# Tuning a nanobody against a DUF3168 domain-containing protein

The target was a DUF3168 domain-containing protein, possibly a single domain of it. The site spanned several strands and their neighbouring loops, mixing aromatic and aliphatic side chains with acidic ones.

Target sequence: MGAEEAITTALNSFFTMFDVPVYPEDSVPPGSSLPYITVKLVIPKGFDESSTFHARLWYPVDGGKLPLIRKADEIRAAIGDWLTIECEGGAILLCAGNPWAQPMGNPPEKYLCTYLIFDVTSFVV

Starting binder, a 121-residue nanobody: QVQLQESGGGLVQPGGSLRLSCAASGFTGSTYAMYWVRQAPEKGLEWVSVIVLDDGKTYYADSVKGRFTVSRDNAKNTLYLQMNSLKPEDAAQYYCAKLFRDSYNQPHFVRGQGTQVTVSS

The predicted pose of the binder on its target:
């Protein structure tokens, strides 16, 4: 398994722990039910560089903002100050960005969306 | 002002052992990890081992697992790399490195000047 595949697999697996379907940002299947998470991964170039990637939480309007806020808090708590994720060939270091979470505008008025920022550094061969 | 000084390199025969040391000074603030990297002639910089400061867990590149051991003496602010069963492929300049984030959440990679490990038959 190459380093890029190992890093991608580990990061995708991290997001599956939150009991919400996860999709690549541009590949949500038609008809998918809310809520879901979309992720735009950036593969770190090396151990002496960090990279930023984002995810979006997509939630139904009719439940209000609280379920979305709670999920963002849950993900933030899972990271803590930093999180080491083991993968084939090494490990990755994941941190919450600053700012951590920002609500997006709602065009159209059919969903709520929050944008989460992550920083990642890899120690993978 | 963070400074890292490596020592302990030298010439060793295949199958031999060396212990590298890295003295760190001037560091304050939060560090995610300390690690060893190496660079062989005509090759890029290669990650060797990591010790995560939060929980003390260690990680190793596949090429060195079972042969190298990283450790840290927090009281002396010193990082060690015990290298056993050395192979010609391990010959490289070895660097100690530190990754941390400043108050603006900007990453900083700091490494020393390195110490040379030569493995010859």
């Amino acid at each position: 398994m190459g380093a890029e595949e190992a890093i991608t697999t580990a990061l995708n697996s991290f997001f599956t722990m939150f009991d919400v379907p996860v999709y690549p940002e541009d590949s949500v299947p038609p008809g998918s039910s809310l809520p879901y998470i979309t992720v735009k991964l950036v593969i770190p170039k090396g151990f002496d560089e960090s990279s930023t990637f984002h995810a979006r939480l997509w939630y139904p309007v009719d439940g209000g903002k609280l379920p979305l806020i709670r999920k963002a808090d849950e993900i933030r708590a899972a990271i803590g100050d930093w999180l080491t994720i083991e993968c084939e060939g090494g490990a990755i270091l994941l941190c919450a960005g600053n700012p951590w979470a920002q609500p997006m505008g709602n065009p159209p008025e059919k969903y709520l969306c929050t944008y989460l920022i992550f920083d990642v550094t890899s120690f993978v061969v | 002002q963070v400074q890292l000084q490596e020592s302990g390199g030298g010439l060793v025969q295949p199958g031999g052992s060396l212990r590298l040391s890295c003295a760190a000074s001037g560091f304050t603030g939060s560090t995610y990890a300390m690690y060893w990297v190496r660079q062989a002639p005509e090759k890029g910089l290669e990650w060797v081992s990591v010790i995560v400061l939060d929980d003390g867990k260690t990680y190793y590149a596949d090429s060195v697992k079972g042969r190298f051991t990283v450790s840290r003496d927090n009281a002396k602010n010193t990082l060690y790399l015990q290298m056993n069963s050395l192979k010609p492929e391990d010959a490289a300049q070895y660097y100690c490195a530190k990754l941390f984030r400043d108050s603006y959440n900007q990453p900083h990679f700091v490494r020393g000047q390195g110490t040379q490990v030569t493995v010859s038959s």

Residues are numbered sequentially along each chain, not by an antibody scheme. All structures and binding effects were computed rather than measured. Each variant was built on, and compared with, the best design so far, called the template.

## Variant 1: p.Arg101Ser

Arg101, in the binder's CDR3, formed a salt bridge with target Asp119. Basically, serine here pushed predicted binding downward. The variant could not be placed reliably, but serine was probably too small to replace a long, charged side chain.

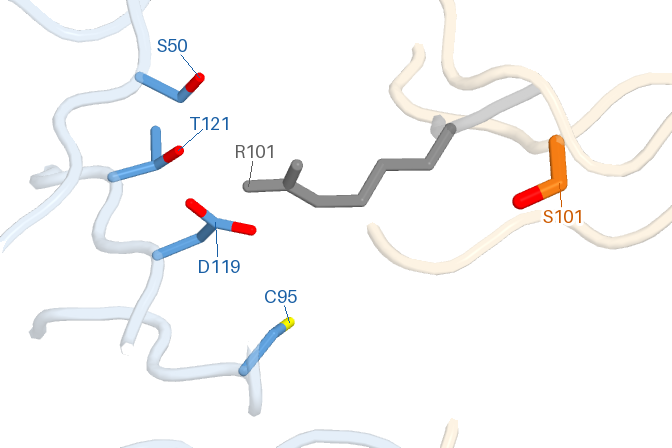
The p.Arg101Ser variant laid onto the template's pose, with the old side chain gray, the new one orange, and target Ser50, Cys95, Asp119 and Thr121 blue. Here and below, any dashes link polar atoms that lie close in one sampled model; the discussion ignores those that don't recur across predictions.

## Variant 2: p.Thr31Arg + p.Tyr59Gln

Thr31 in CDR1 grazed target Trp82, while Tyr59 in CDR2 lay against target Thr84, Glu86 and Ala91. Under this variant, the modelled interaction was disfavoured. No dependable pose emerged. I suspected the lost tyrosine ring, though neither mutation was tested alone.

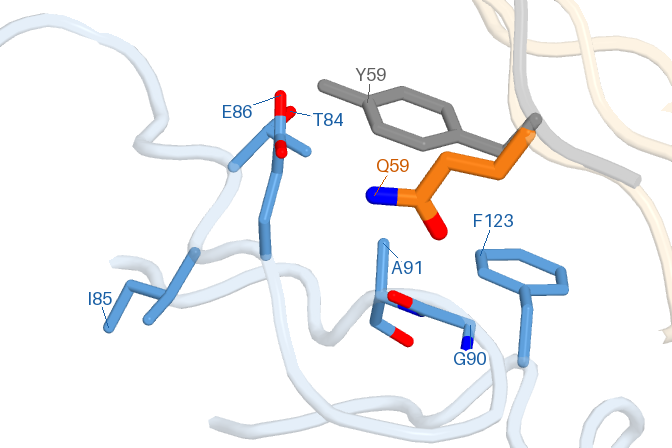
The p.Tyr59Gln mutation overlaid on the template's pose near target Thr84, Glu86 and Ala91.

## Variant 3: p.Arg101Lys

This mutation kept the positive charge that had paired with target Asp119. If I had to sum up the prediction, it'd be far better, and the variant became the template.

Lys101 made a salt bridge to target Asp81, hydrogen-bonded to its backbone and packed against target Trp82 and Cys95. Binder Tyr32 gained a hydrogen bond to target Thr84, and binder Pro107 settled against target Trp82 and Asp119. Lysine's compact tip apparently fitted where arginine's broad guanidinium fitted less well.

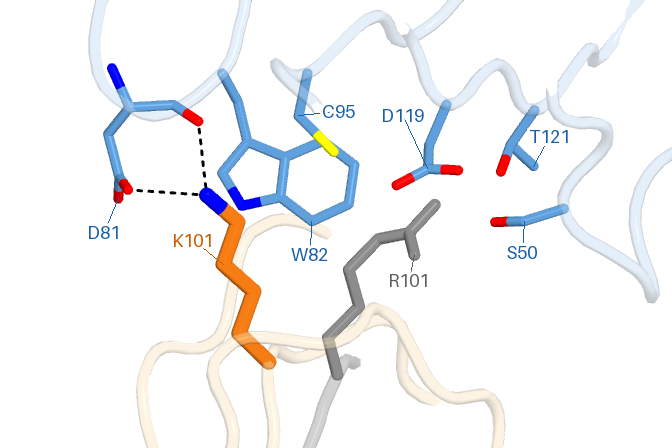
The p.Arg101Lys mutation among target Asp81, Trp82, Cys95 and Asp119.

## Variant 4: p.Tyr59Lys

Binder Tyr59 covered target Thr84, Glu86 and Ala91, and now also hydrogen-bonded to Glu86. Basically, lysine pushed expected binding sharply downward. Its placement was uncertain, but a complementary charge seemed a poor substitute for a flat ring with a hydroxyl.

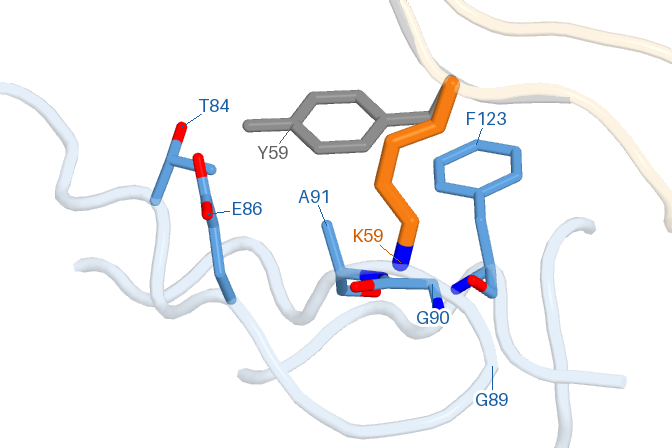
The p.Tyr59Lys mutation overlaid on the template's pose near target Thr84, Glu86 and Ala91.

## Variant 5: p.Ser30Glu + p.Asn105Asp

Ser30 in CDR1 hydrogen-bonded to target Asp81, and Asn105 in CDR3 brushed target Asn98. Under this variant, the predicted interaction was essentially unaffected, and the template stayed. Glu30 put a like charge near Asp81, while Asp105 still only brushed Asn98. Perhaps solvent softened the repulsion.

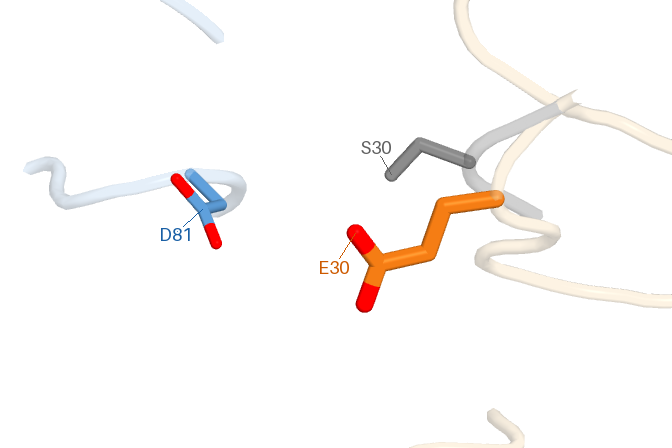
The p.Ser30Glu mutation beside target Asp81.

## Variant 6: p.Tyr35Met + p.Tyr59His

Tyr35 in CDR1 rested on target Phe123, and binder Tyr59 on target Thr84, Glu86 and Ala91. Summed up briefly, the prediction was far worse.

Met35 still reached Phe123, but His59 lacked the Ala91 contact and the Glu86 hydrogen bond. Binder Lys57 also lost its salt bridge to Glu86, although binder Trp47 picked up target Gly90. A looser hold around Glu86 was a plausible cause, but either mutation could have contributed.

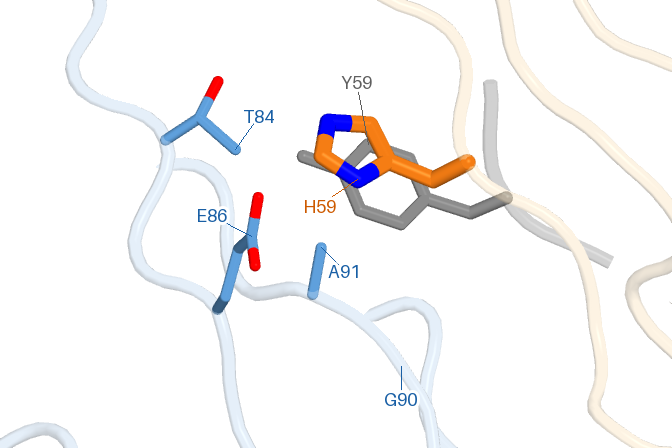
The p.Tyr59His mutation with target Thr84, Glu86, Gly90 and Ala91.

## Variant 7: p.Tyr32Ile + p.Tyr104Asn

Tyr32 in CDR1 packed against target Trp82 and Leu93 and hydrogen-bonded to the side chain and backbone of target Thr84. Tyr104 in CDR3 made a backbone hydrogen bond to target Asn98. Basically, the pair drove computed binding far downward.

Ile32 kept only Trp82, and Asn104 scarcely reached Asn98. Binder Asp54 gained contact with Trp82, but binder Leu99 and Lys101 lost it, and Lys101 also left target Cys95. The patch seemed to loosen, with neither mutation clearly to blame.

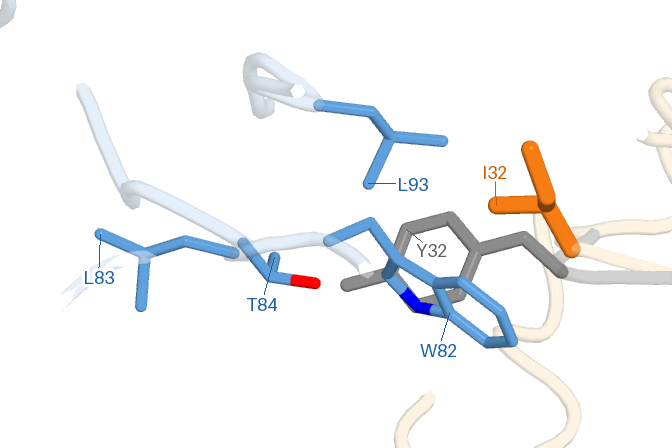
The p.Tyr32Ile mutation with target Trp82, Thr84 and Leu93.

## Variant 8: p.Ala33Arg + p.Leu99Gln

Ala33 in CDR1 lightly touched target Leu93, and Leu99 in CDR3 sat against target Trp82 and Leu93. Under this variant, the predicted interaction was strongly disfavoured. There was no trustworthy pose, but a bulky charge and a polar amide probably suited this hydrophobic patch badly.

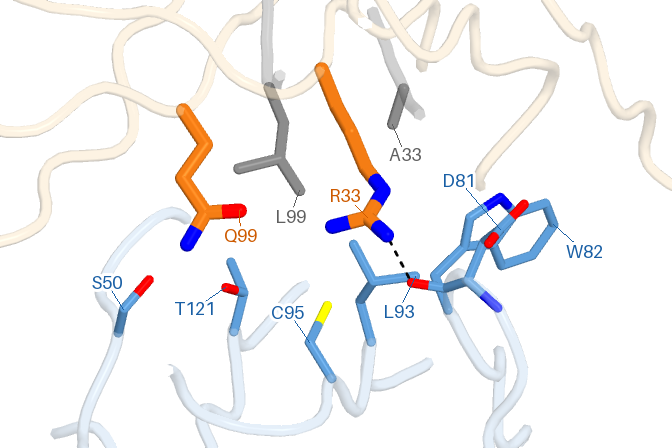
The p.Ala33Arg + p.Leu99Gln mutations near target Trp82, Leu93 and Cys95.

## Variant 9: p.Phe109His

Phe109 in CDR3 contacted target Thr121 and the target loop of Phe47, Asp48, Glu49 and Ser50. If I had to sum up the prediction in a word, it'd be better, so His109 entered the template.

Histidine gave up Phe47, kept its packing against Asp48, Glu49 and Thr121, and hydrogen-bonded to Ser50. A polar ring likely matched this largely polar loop more closely.

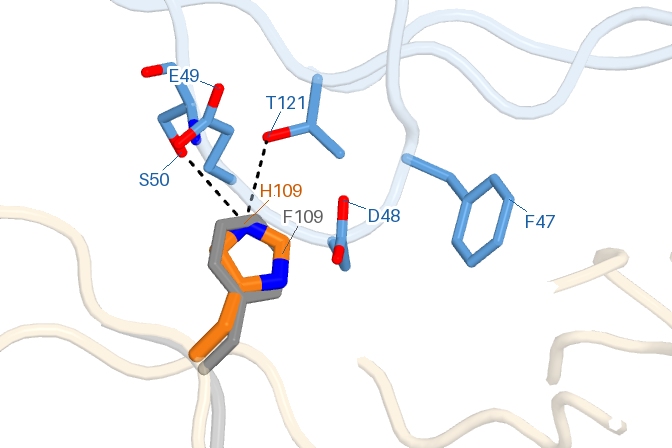
The p.Phe109His mutation against target Phe47, Asp48, Glu49, Ser50 and Thr121.

## Variant 10: p.Tyr32Ile

Binder Tyr32, still touching target Trp82, Thr84 and Leu93, was now mutated alone. Basically, this pushed predicted binding nowhere, and the template kept tyrosine.

Ile32 held only Trp82. Binder Leu99 left Trp82 and Leu93, and binder Lys101 lost its salt bridge to target Asp81. New packing by binder Val52 on Leu93 and binder Asp54 on Trp82 may have compensated.

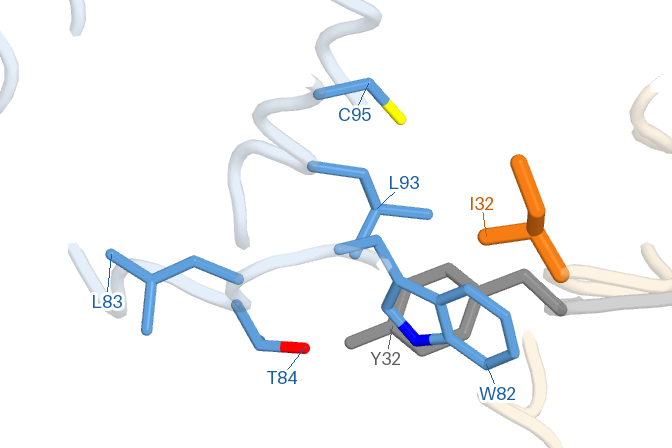
The p.Tyr32Ile mutation near target Trp82, Thr84, Leu93 and Cys95.

## Variant 11: p.Val52Ile

Val52 in CDR2 only skimmed target Thr84 and Leu93. Under this variant, the modelled interaction was about unchanged, so the template stood. The longer isoleucine packed against Leu93, apparently too small a gain to matter alone.

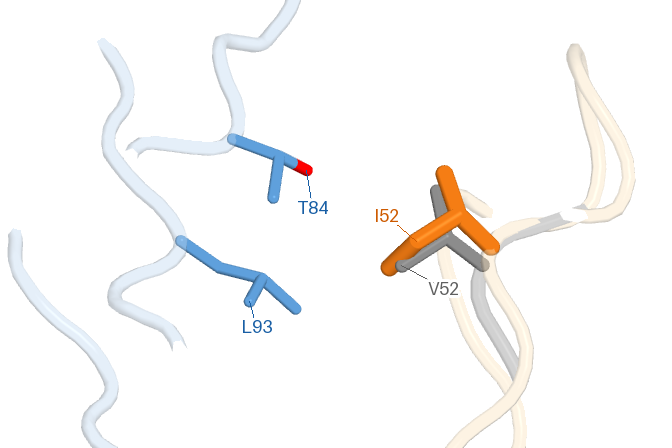
The p.Val52Ile mutation beside target Thr84 and Leu93.

## Variant 12: p.Val52Ile + p.Phe100Lys

The same mutation came paired with one at CDR3's Phe100, which grazed target Trp82. In a word, the prediction was better, and both joined the template.

Ile52 again met target Leu93, while Lys100 hardly touched Trp82. Since Ile52 alone had been neutral, Lys100 seemed to matter, by itself or in combination. The contacts did not show why, though extra positive charge might suit an acidic site.

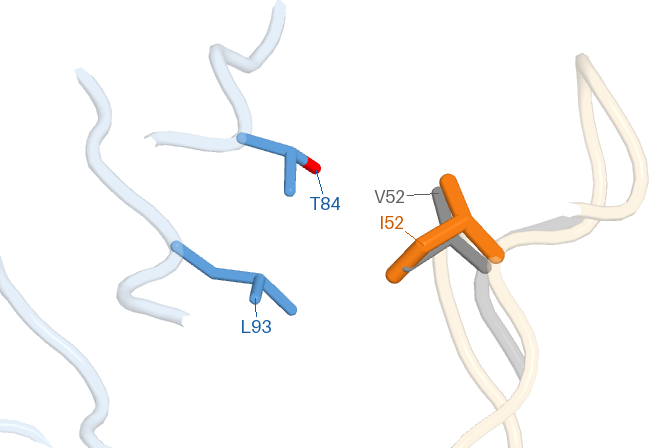
The p.Val52Ile mutation of this pair, with target Thr84 and Leu93.

## Variant 13: p.Met34Asp

Met34 in CDR1 had no stable contact with the target. Basically, aspartate moved expected binding nowhere and was not kept. It made no lasting contact either. This position usually faces a nanobody's core, so I would not assume a charge there was harmless to folding.

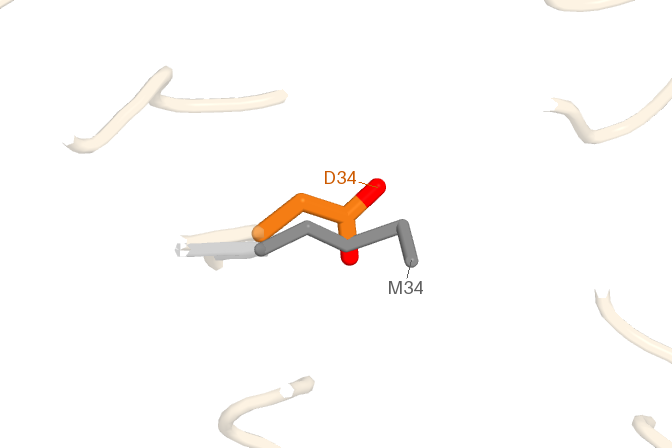
The p.Met34Asp mutation, with no target residue near enough to draw.

## Variant 14: p.Tyr32Ile

This mutation returned on the updated template, where Tyr32 packed against target Trp82 and Leu93 and hydrogen-bonded to target Thr84. This time the predicted interaction was disfavoured.

Ile32 again kept only Trp82, which binder Asp54 also reached. Binder Leu99 and Lys101 came off Trp82, and the salt bridge to target Asp81 broke. With Ile52 already on Leu93, the compensation suggested for variant 10 may have been unavailable.

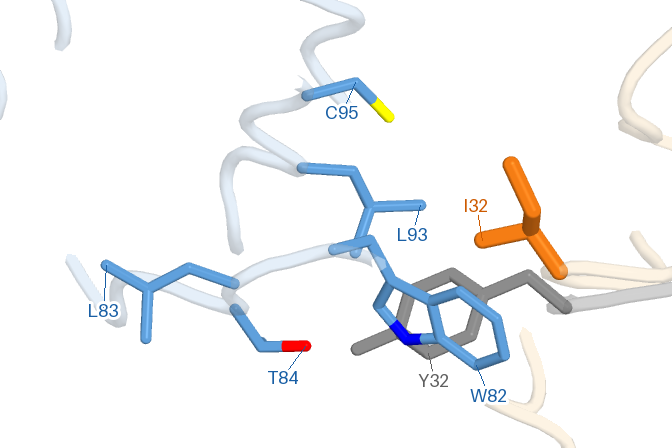
The p.Tyr32Ile mutation facing target Trp82, Thr84, Leu93 and Cys95.

## Variant 15: p.Tyr35Trp + p.Lys101Arg

Binder Tyr35 touched target Phe123, and binder Lys101 engaged target Asp81, Trp82 and Cys95. My one-word summary of the computed result would be worse.

Trp35 retained Phe123. Arg101 kept Trp82 and the Asp81 backbone bond but lacked the salt bridge and Cys95. Binder Leu99 and Pro107 lost target Thr121 and Ser50, respectively. In exchange, binder Gln106 met target Asn98, and His109 hydrogen-bonded to the backbone of target Phe47 and Asp48. Variant 3 made arginine the likelier cause, without clearing tryptophan.

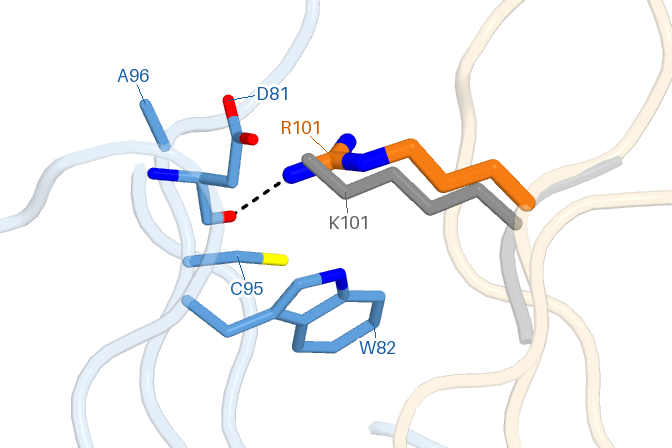
The p.Lys101Arg mutation with target Asp81, Trp82, Cys95 and Ala96.

## Variant 16: p.Ser30Ile

In this template, binder Ser30 had no persistent target contact. Basically, isoleucine pushed modelled binding downward. Ile30 found no steady partner either, while binder Tyr59 gained target Gly90 and binder Lys101 lost its salt bridge to target Asp81. The effect looked indirect, although variant 10 had tolerated losing that bridge.

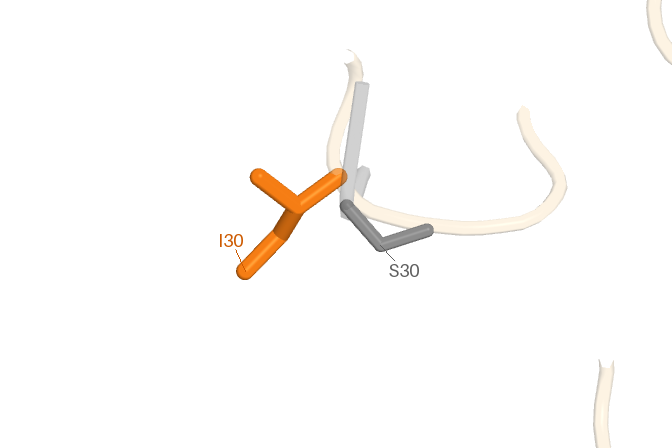
The p.Ser30Ile mutation, with no target residue close enough to show.

## Variant 17: p.Tyr32Thr + p.Tyr35Ile

Binder Tyr32 engaged target Trp82, Thr84 and Leu93, and binder Tyr35 lay on target Phe123. Under this variant, the predicted interaction was heavily disfavoured.

Thr32 kept only Trp82, and Ile35 still touched Phe123. Binder His109 traded target Glu49 and Ser50 for packing and a backbone hydrogen bond at target Phe47. Replacing both rings with smaller, branched side chains probably shifted the fit, though their effects could not be separated.

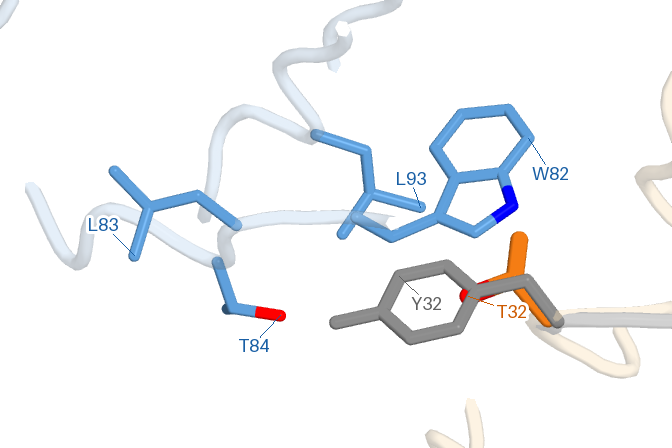
The p.Tyr32Thr mutation with target Trp82, Thr84 and Leu93.

## The final design

The best design was variant 12, carrying p.Val52Ile + p.Phe100Lys + p.Arg101Lys + p.Phe109His. Its predicted binding was far better than that of the start, and its interface was modelled with confidence.

Final sequence: QVQLQESGGGLVQPGGSLRLSCAASGFTGSTYAMYWVRQAPEKGLEWVSVIILDDGKTYYADSVKGRFTVSRDNAKNTLYLQMNSLKPEDAAQYYCAKLKKDSYNQPHHVRGQGTQVTVSS

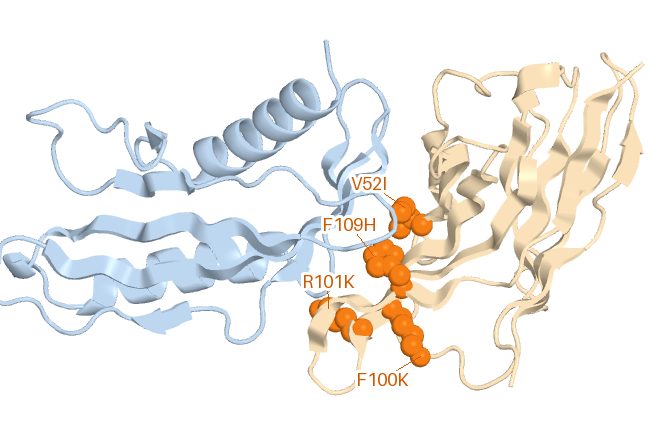
The final complex, with the target pale blue, the binder pale orange and side chains that differ from the start as orange spheres.

## What this target wanted

Around target Asp81, Trp82, Leu93 and Cys95, the predictions favoured lysine at binder position 101, supported by hydrophobic Leu99 and Pro107 and by the ring and hydroxyl of Tyr32. They favoured keeping Tyr59 against target Glu86, and a hydrogen-bonding histidine at 109 against target Ser50. Ile52 and Lys100 helped when introduced together.

Binder Tyr35, Val37, Leu45, Trp47 and Val50 covered the hydrophobic patch formed by target Phe47 and Phe123, and binder Arg111 paired with target Asp48. Of these, only Tyr35 was mutated, and never alone.

The predictions argued against serine or arginine at 101, lysine at 59, isoleucine at 30, and a pair of polar substitutions at 33 and 99. They also generally disfavoured shrinking Tyr32, where the same mutation was tolerated on one template and costly on the next.